# Variants of a minibinder against lactaldehyde reductase

The target was lactaldehyde reductase from Gammaproteobacteria.

Target sequence: MGYGHDLAARESMLLASCMAGMAFSSAGLGLCHAMAHQPGVTLHIPHGQANAMLLPTVMGFNRMVCRERFSHIGRALTNKKADDRDAIAAVSELIAEVGLNKRLADVGAKPEHYSVWAQAALEDICIRSNPRTATQSDIIELYAAAQ

Starting binder sequence: SNRFRTLRKILRLVNPFLEWAEGAINEPEYLEGRASSLKQIIKEMKDFKKEIEDSGADDDDTKQILKELDDNIKKTKKVRKKLLKKIKEFKAAQ

All structures and effects on binding described here were computed, and none has been tested by experiment.

## The binder's amino end and its two helices

The first design changed binder arginine 3 to tyrosine. In the parent, meaning the best design so far, this loop residue only grazed the target's Glu11, Glu97 and Val98. The mutation was predicted to diminish binding. Tyr3 held no lasting contact, the binder shifted, and its Arg12 lost a hydrogen bond to the backbone of target Ala76. A bulky, uncharged ring may have suited these acidic surroundings poorly.

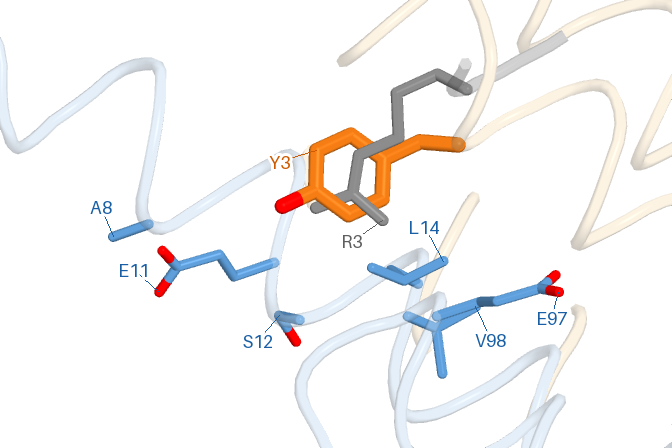
Binder arginine 3 to tyrosine near target Glu11, Glu97 and Val98, with the old side chain gray, the new one orange and target residues blue. Each close-up shows one of several predicted models, with close polar atoms joined by dashes; a bond that most other predictions lack is treated as absent in the text.

Arginine 3 to alanine was paired with phenylalanine 48 to histidine, in the binder's second helix, where Phe48 had rested on target Leu14 and Leu15. The pair was predicted to be neutral, and the parent stayed. His48 lay against target Glu11, which Ala3 just brushed. Arginine's charge therefore seemed dispensable, unless the histidine compensated for it.

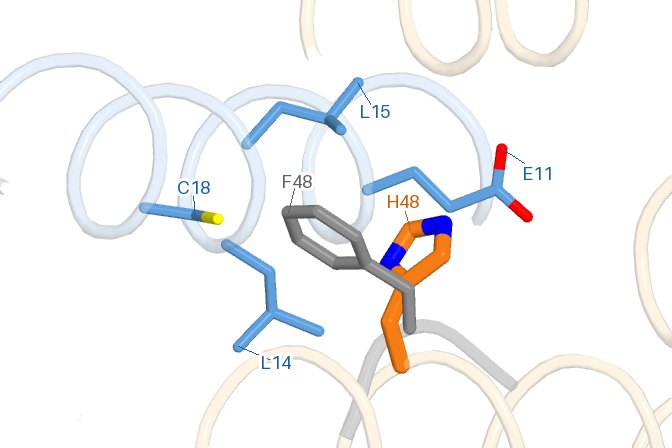
Binder phenylalanine 48 to histidine, beside target Glu11, Leu14 and Leu15.

Next came leucine 13 to glutamine with glutamate 44 to isoleucine. Binder Leu13, in the first helix, had touched target Met22 and Leu77, while Glu44, in the second, had touched target Ser17. This design came out far behind in the prediction and could not be placed reliably on the target. A polar amide between greasy side chains was a plausible cause, although the two mutations were not separated.

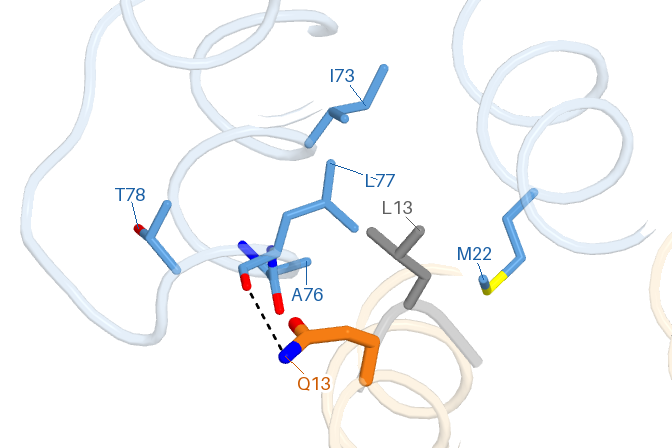
Binder leucine 13 to glutamine, with target Met22, Ile73 and Leu77.

Changing arginine 3 to leucine again replaced the binder's light touch on target Glu11, Glu97 and Val98. The design was predicted to bind worse. Leu3 settled against target Glu11 and Leu15, but the binder moved and its Arg12 lost the bond to target Ala76. The added packing apparently did not make up for the rearrangement.

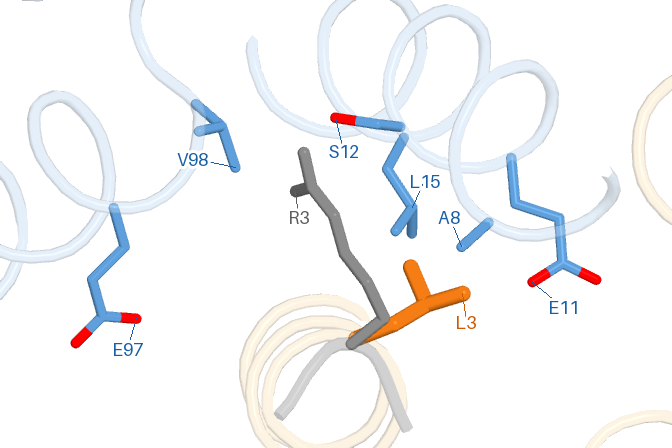
Binder arginine 3 to leucine, near target Glu11 and Leu15.

Two second-helix mutations followed, glutamate 44 to valine and aspartate 47 to leucine. Binder Glu44 had leaned on target Ser17, whereas Asp47 had no stable partner. Together they were predicted to be harmless, but were not kept. In a shifted pose, Val44 met target Cys18 and Leu47 remained unengaged, so the extra hydrophobic surface probably found little to cover.

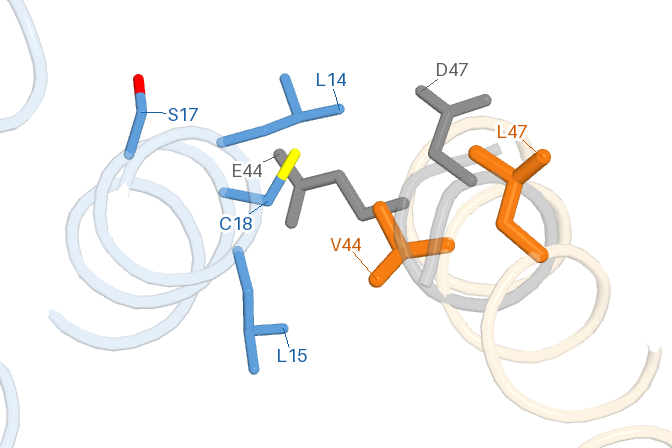
Binder glutamate 44 to valine and aspartate 47 to leucine, with target Ser17 and Cys18.

Arginine 3 to valine put a short, branched side chain where the binder had skimmed target Glu11, Glu97 and Val98. It was predicted to be deleterious. Val3 scarcely reached target Glu11 and Leu15, binder Pro16 left target His72, and the bond from binder Arg12 to target Ala76 disappeared. Both neutral designs had also lost that bond, so its loss alone could not explain the result.

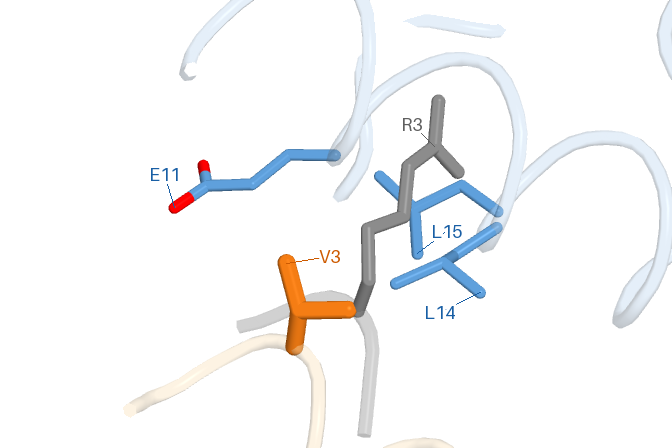
Binder arginine 3 to valine near target Glu11 and Leu15, with the parent superimposed on the new pose.

## Along the first helix

Isoleucine 10 to tryptophan was combined with proline 16 to phenylalanine. Binder Ile10 had nestled among target Leu15, Met19 and Leu94, and Pro16 against target His72 and Ala76. The prediction put this design behind the parent. Trp10 lay on target Leu14, Leu15 and Cys18 and hydrogen-bonded to the Leu14 backbone, while Phe16 added target Ile73. The binder shifted, perhaps because one or both rings needed more room.

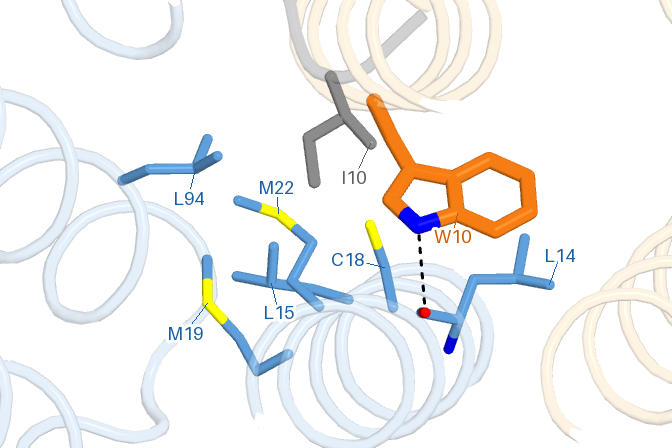
Binder isoleucine 10 to tryptophan, among target Leu14, Leu15, Cys18 and Leu94.

Binder leucine 13 to histidine altered only the residue lying against target Met22 and Leu77. It was predicted to be very harmful, and no dependable binding pose emerged. Together with the glutamine design, this suggested that the patch needed a nonpolar partner, since burying polar atoms strips them of water without necessarily supplying new hydrogen bonds.

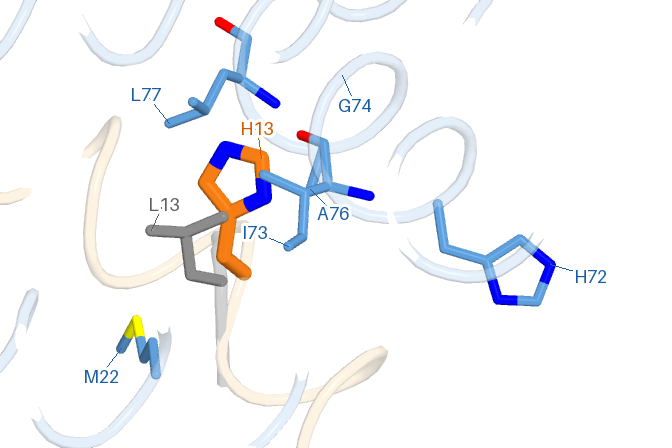
Binder leucine 13 to histidine near target Met22 and Leu77, with the variant superimposed on the parent's pose.

Arginine 12 to lysine preserved the charge of a binder residue that had rested on target Ala76 and hydrogen-bonded to the backbones of Ala76 and Leu77. Predicted binding was about unchanged, and the parent remained. Lys12 kept the packing without the hydrogen bonds. New contacts may have offset the loss, as binder Arg5 formed a salt bridge with target Glu97 and binder Glu19 reached target His72.

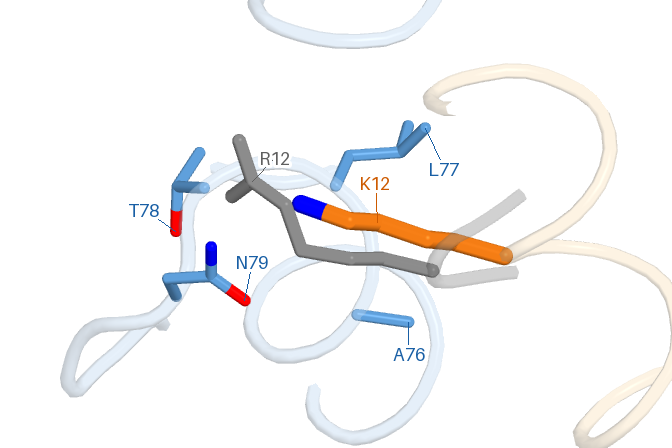
Binder arginine 12 to lysine, beside target Ala76, Leu77 and Asn79.

In the next design, threonine 6 to tyrosine replaced a binder side chain that had hydrogen-bonded to target Glu97. The mutation was predicted to be neutral and was set aside. Tyr6 lay across target Glu97 and Val98, and as the pose shifted, binder Trp20 gained target Ala27 while binder Phe17 left target Ser25. Gains and losses seemed to cancel.

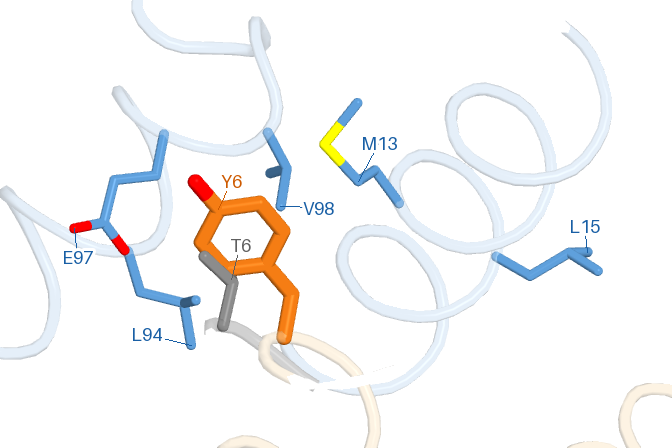
Binder threonine 6 to tyrosine, with target Glu97 and Val98.

Arginine 3 to asparagine came with arginine 12 to glycine. Binder Arg3 had been loosely associated with target Glu11, Glu97 and Val98, and Arg12 had held target Ala76 and Leu77. The design was predicted to bind worse. Neither new residue engaged the target steadily. Glycine offers no side chain and tends to destabilize helices, but either mutation could have contributed.

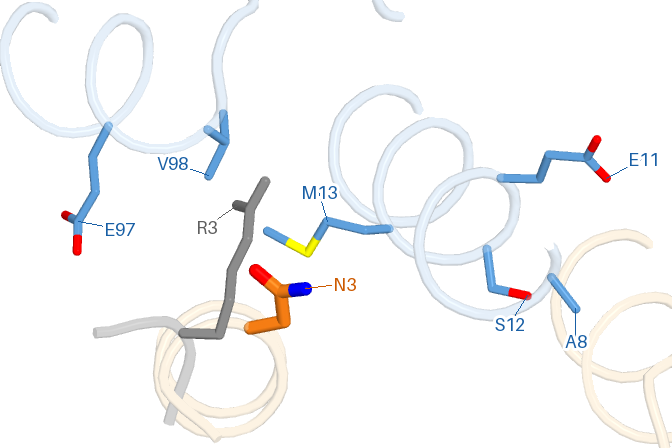
Binder arginine 3 to asparagine, near target Glu11, Glu97 and Val98.

## Both helices along the target's Leu7 to Ser26 stretch

Arginine 34 to asparagine and glutamate 51 to aspartate were made together in the second helix. Binder Arg34 had lacked a regular partner, while Glu51 had lain against target Arg10 and formed a salt bridge with it. This design came out far ahead in the prediction and became the parent, carrying both mutations forward.

Asn34 touched target Ser25 and hydrogen-bonded to Ser26 in the same loop, and Asp51 retained the salt bridge. The binder repositioned, bringing its Arg5 into a salt bridge with target Glu97 and its Thr6 against target Glu11. Shorter side chains may have let the helix seat more comfortably, though neither mutation was tested alone.

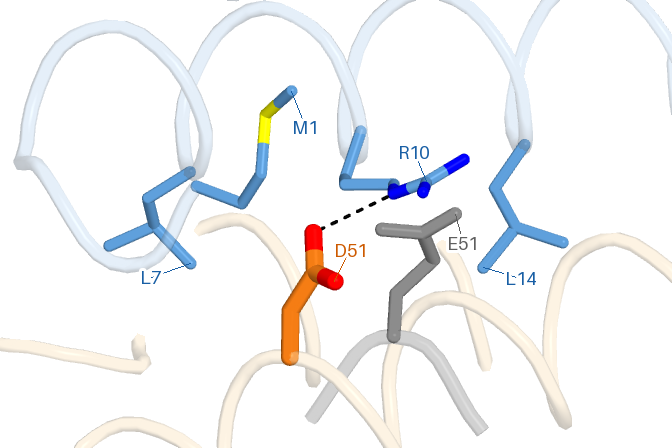
Binder glutamate 51 to aspartate, with target Leu7, Arg10 and Leu14.

On this parent, threonine 6 to arginine was joined by phenylalanine 48 to isoleucine. Binder Thr6 had touched target Glu11 and hydrogen-bonded to Glu97, and Phe48 had covered target Leu7, Arg10 and Glu11. The combination was predicted to diminish binding. Arg6 formed a salt bridge with target Glu11 but lacked the Glu97 hydrogen bond, Ile48 met target Arg10 and Leu14, and binder Trp20 lost its packing on target His72. The new charge pair apparently did not repay those changes.

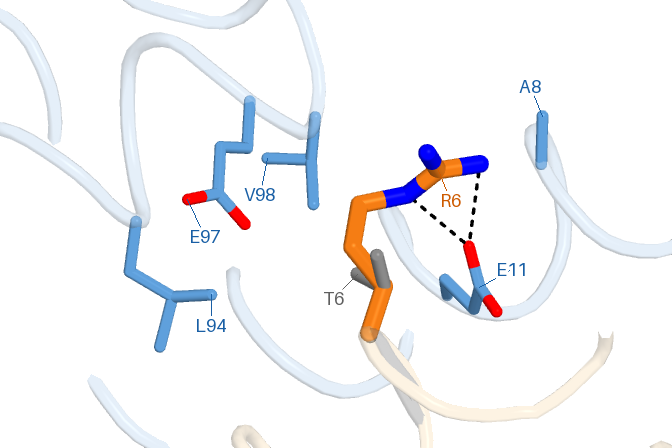
Binder threonine 6 to arginine, near target Glu11 and Glu97.

Leucine 7 to histidine and phenylalanine 17 to asparagine both altered the first helix. The binder's Leu7 had grazed target Glu11 and Leu14, and its Phe17 had lain over target Gly21 and Ser25. The pair was predicted to be harmful. His7 hydrogen-bonded to target Glu11, but Asn17 hardly reached the surface and binder Trp20 lost its hold on target His72. Glycine leaves room for a ring to lie against a helix, so removing that ring may have been costly.

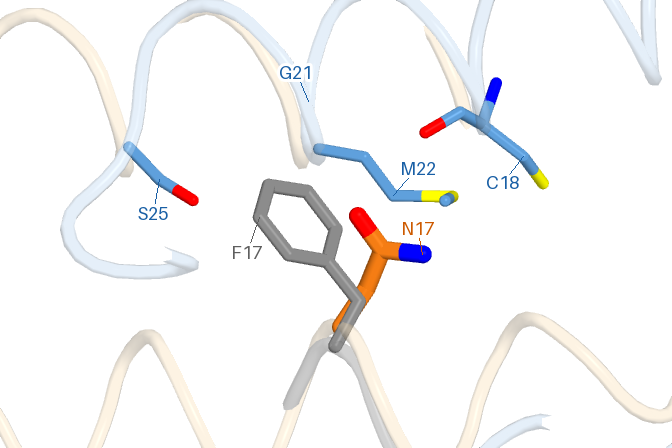
Binder phenylalanine 17 to asparagine, with target Gly21, Met22 and Ser25.

## Around target His72 and Leu14

Leucine 13 to phenylalanine was tried with proline 16 to histidine. In the parent, binder Leu13 touched target Leu77, and Pro16 touched target His72 and Ala76. The design came out behind in the prediction. Phe13 spread across target Leu15, Cys18, Met19, Met22, Ile73 and Leu77, and His16 met target His72 and Ile73. Meanwhile binder Phe17 left target Ser25, and binder Glu19 left target His72. Either larger residue might have crowded its neighbors, so more extensive contact need not have meant a better fit.

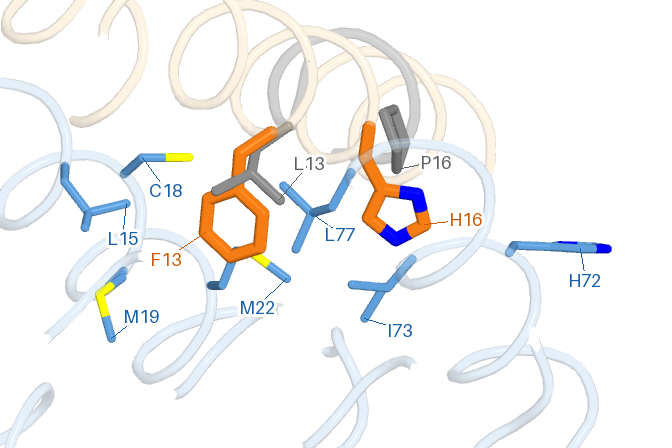
Binder leucine 13 to phenylalanine and proline 16 to histidine, among target Met22, His72, Ile73 and Leu77.

Glutamate 44 to aspartate shortened a binder side chain that had rested on target Met13 and Leu14. It was predicted to be neutral and was not retained. Asp44 stayed on target Leu14 and exchanged the Met13 contact for a hydrogen bond to target Ser17, seemingly an even trade.

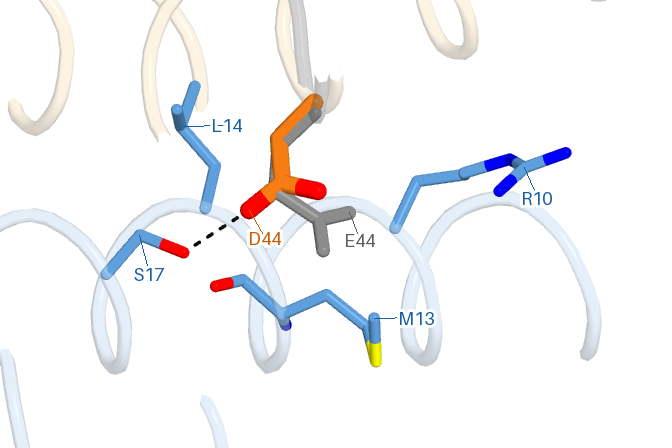
Binder glutamate 44 to aspartate, beside target Met13, Leu14 and Ser17.

Glutamate 44 to aspartate was then combined with phenylalanine 48 to isoleucine, changing both the binder's contact with target Met13 and Leu14 and its ring over target Leu7, Arg10 and Glu11. The prediction placed this design level with the parent, which stayed. Asp44 behaved as before, and Ile48 lay on target Arg10 and Leu14. This tolerance of isoleucine made Arg6 the likelier burden in their earlier pairing.

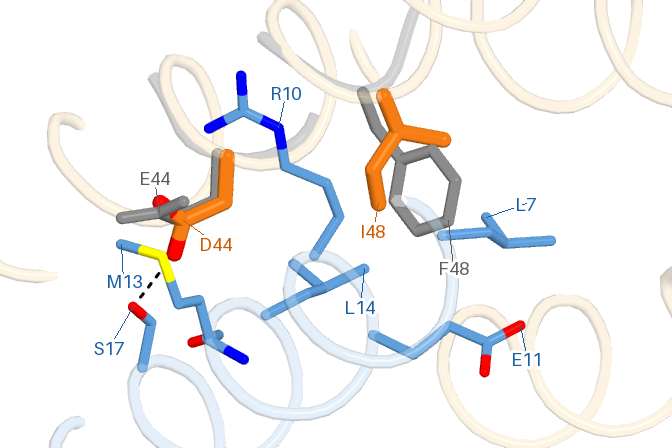
Binder phenylalanine 48 to isoleucine and glutamate 44 to aspartate, with target Arg10, Leu14 and Ser17.

Proline 16 to valine changed only the binder residue facing target His72 and Ala76. The mutation was predicted to boost binding and was kept. Val16 fitted against target Met22, His72 and Ile73, and binder Arg12 gained hydrogen bonds to target Asn79 and the Ala76 backbone, although contacts with target Ser25 and Ser26 were reduced. Valine probably supplied nonpolar surface without the bulk of phenylalanine or histidine. It also restored the backbone hydrogen-bond donor that proline lacks, which may have steadied the helix.

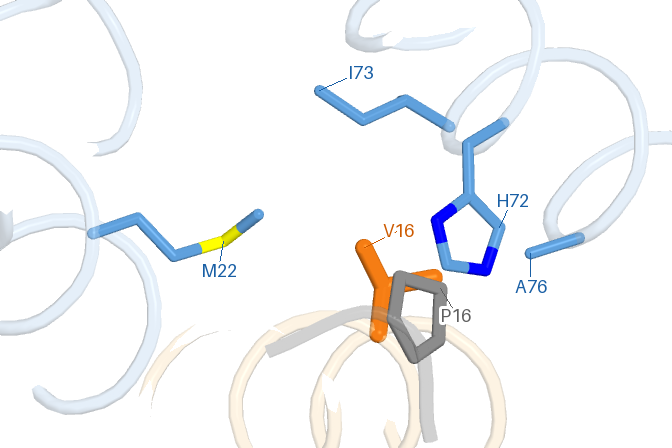
Binder proline 16 to valine, with target Met22, His72, Ile73 and Ala76.

## The interface as a whole

The best design carried proline 16 to valine, arginine 34 to asparagine and glutamate 51 to aspartate. It was predicted to bind far better than the starting binder, and its interface was modeled with confidence.

Best binder sequence: SNRFRTLRKILRLVNVFLEWAEGAINEPEYLEGNASSLKQIIKEMKDFKKDIEDSGADDDDTKQILKELDDNIKKTKKVRKKLLKKIKEFKAAQ

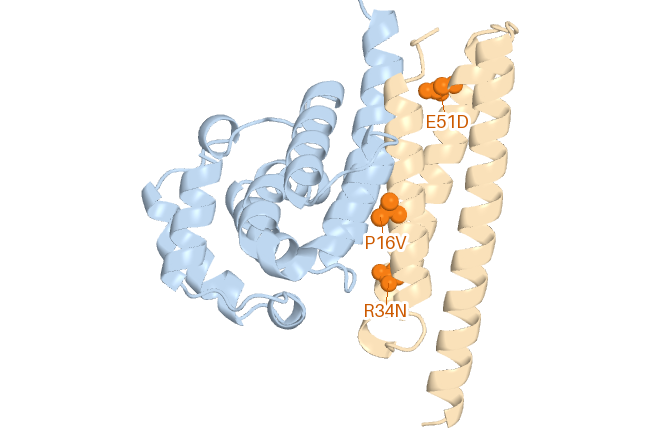
The whole final complex, with the target pale blue, the binder pale orange and side chains that differ from the start as orange spheres.

The predictions favored a first helix with medium-sized nonpolar side chains at its center. Binder Ile10 covered target Leu14, Leu15 and Leu94, while binder Leu13 and Val16 shared target Met22 and Ile73. The rings of binder Phe17 and Trp20 extended this surface over target Gly21, Ala27 and Arg69. Polar residues bordered it, with binder Arg5, Thr6 and Lys9 engaging target Glu97, and binder Arg12 holding the target backbone at Ala76 and Leu77.

On the second helix, the predictions favored the short, polar pair of Asn34 and Asp51. Binder Asp47 and Asp51 both formed salt bridges with target Arg10, whereas Asn34 was no longer among the final contacts, leaving its role uncertain. Binder positions 44 and 48 tolerated several substitutions without predicted gain.

The predictions argued most strongly against a polar residue at binder position 13. They also disfavored tyrosine, leucine or valine at position 3 and, with the uncertainty of paired mutations, large rings at positions 10, 13 and 16, arginine at 6, glycine at 12 and a small polar residue at 17.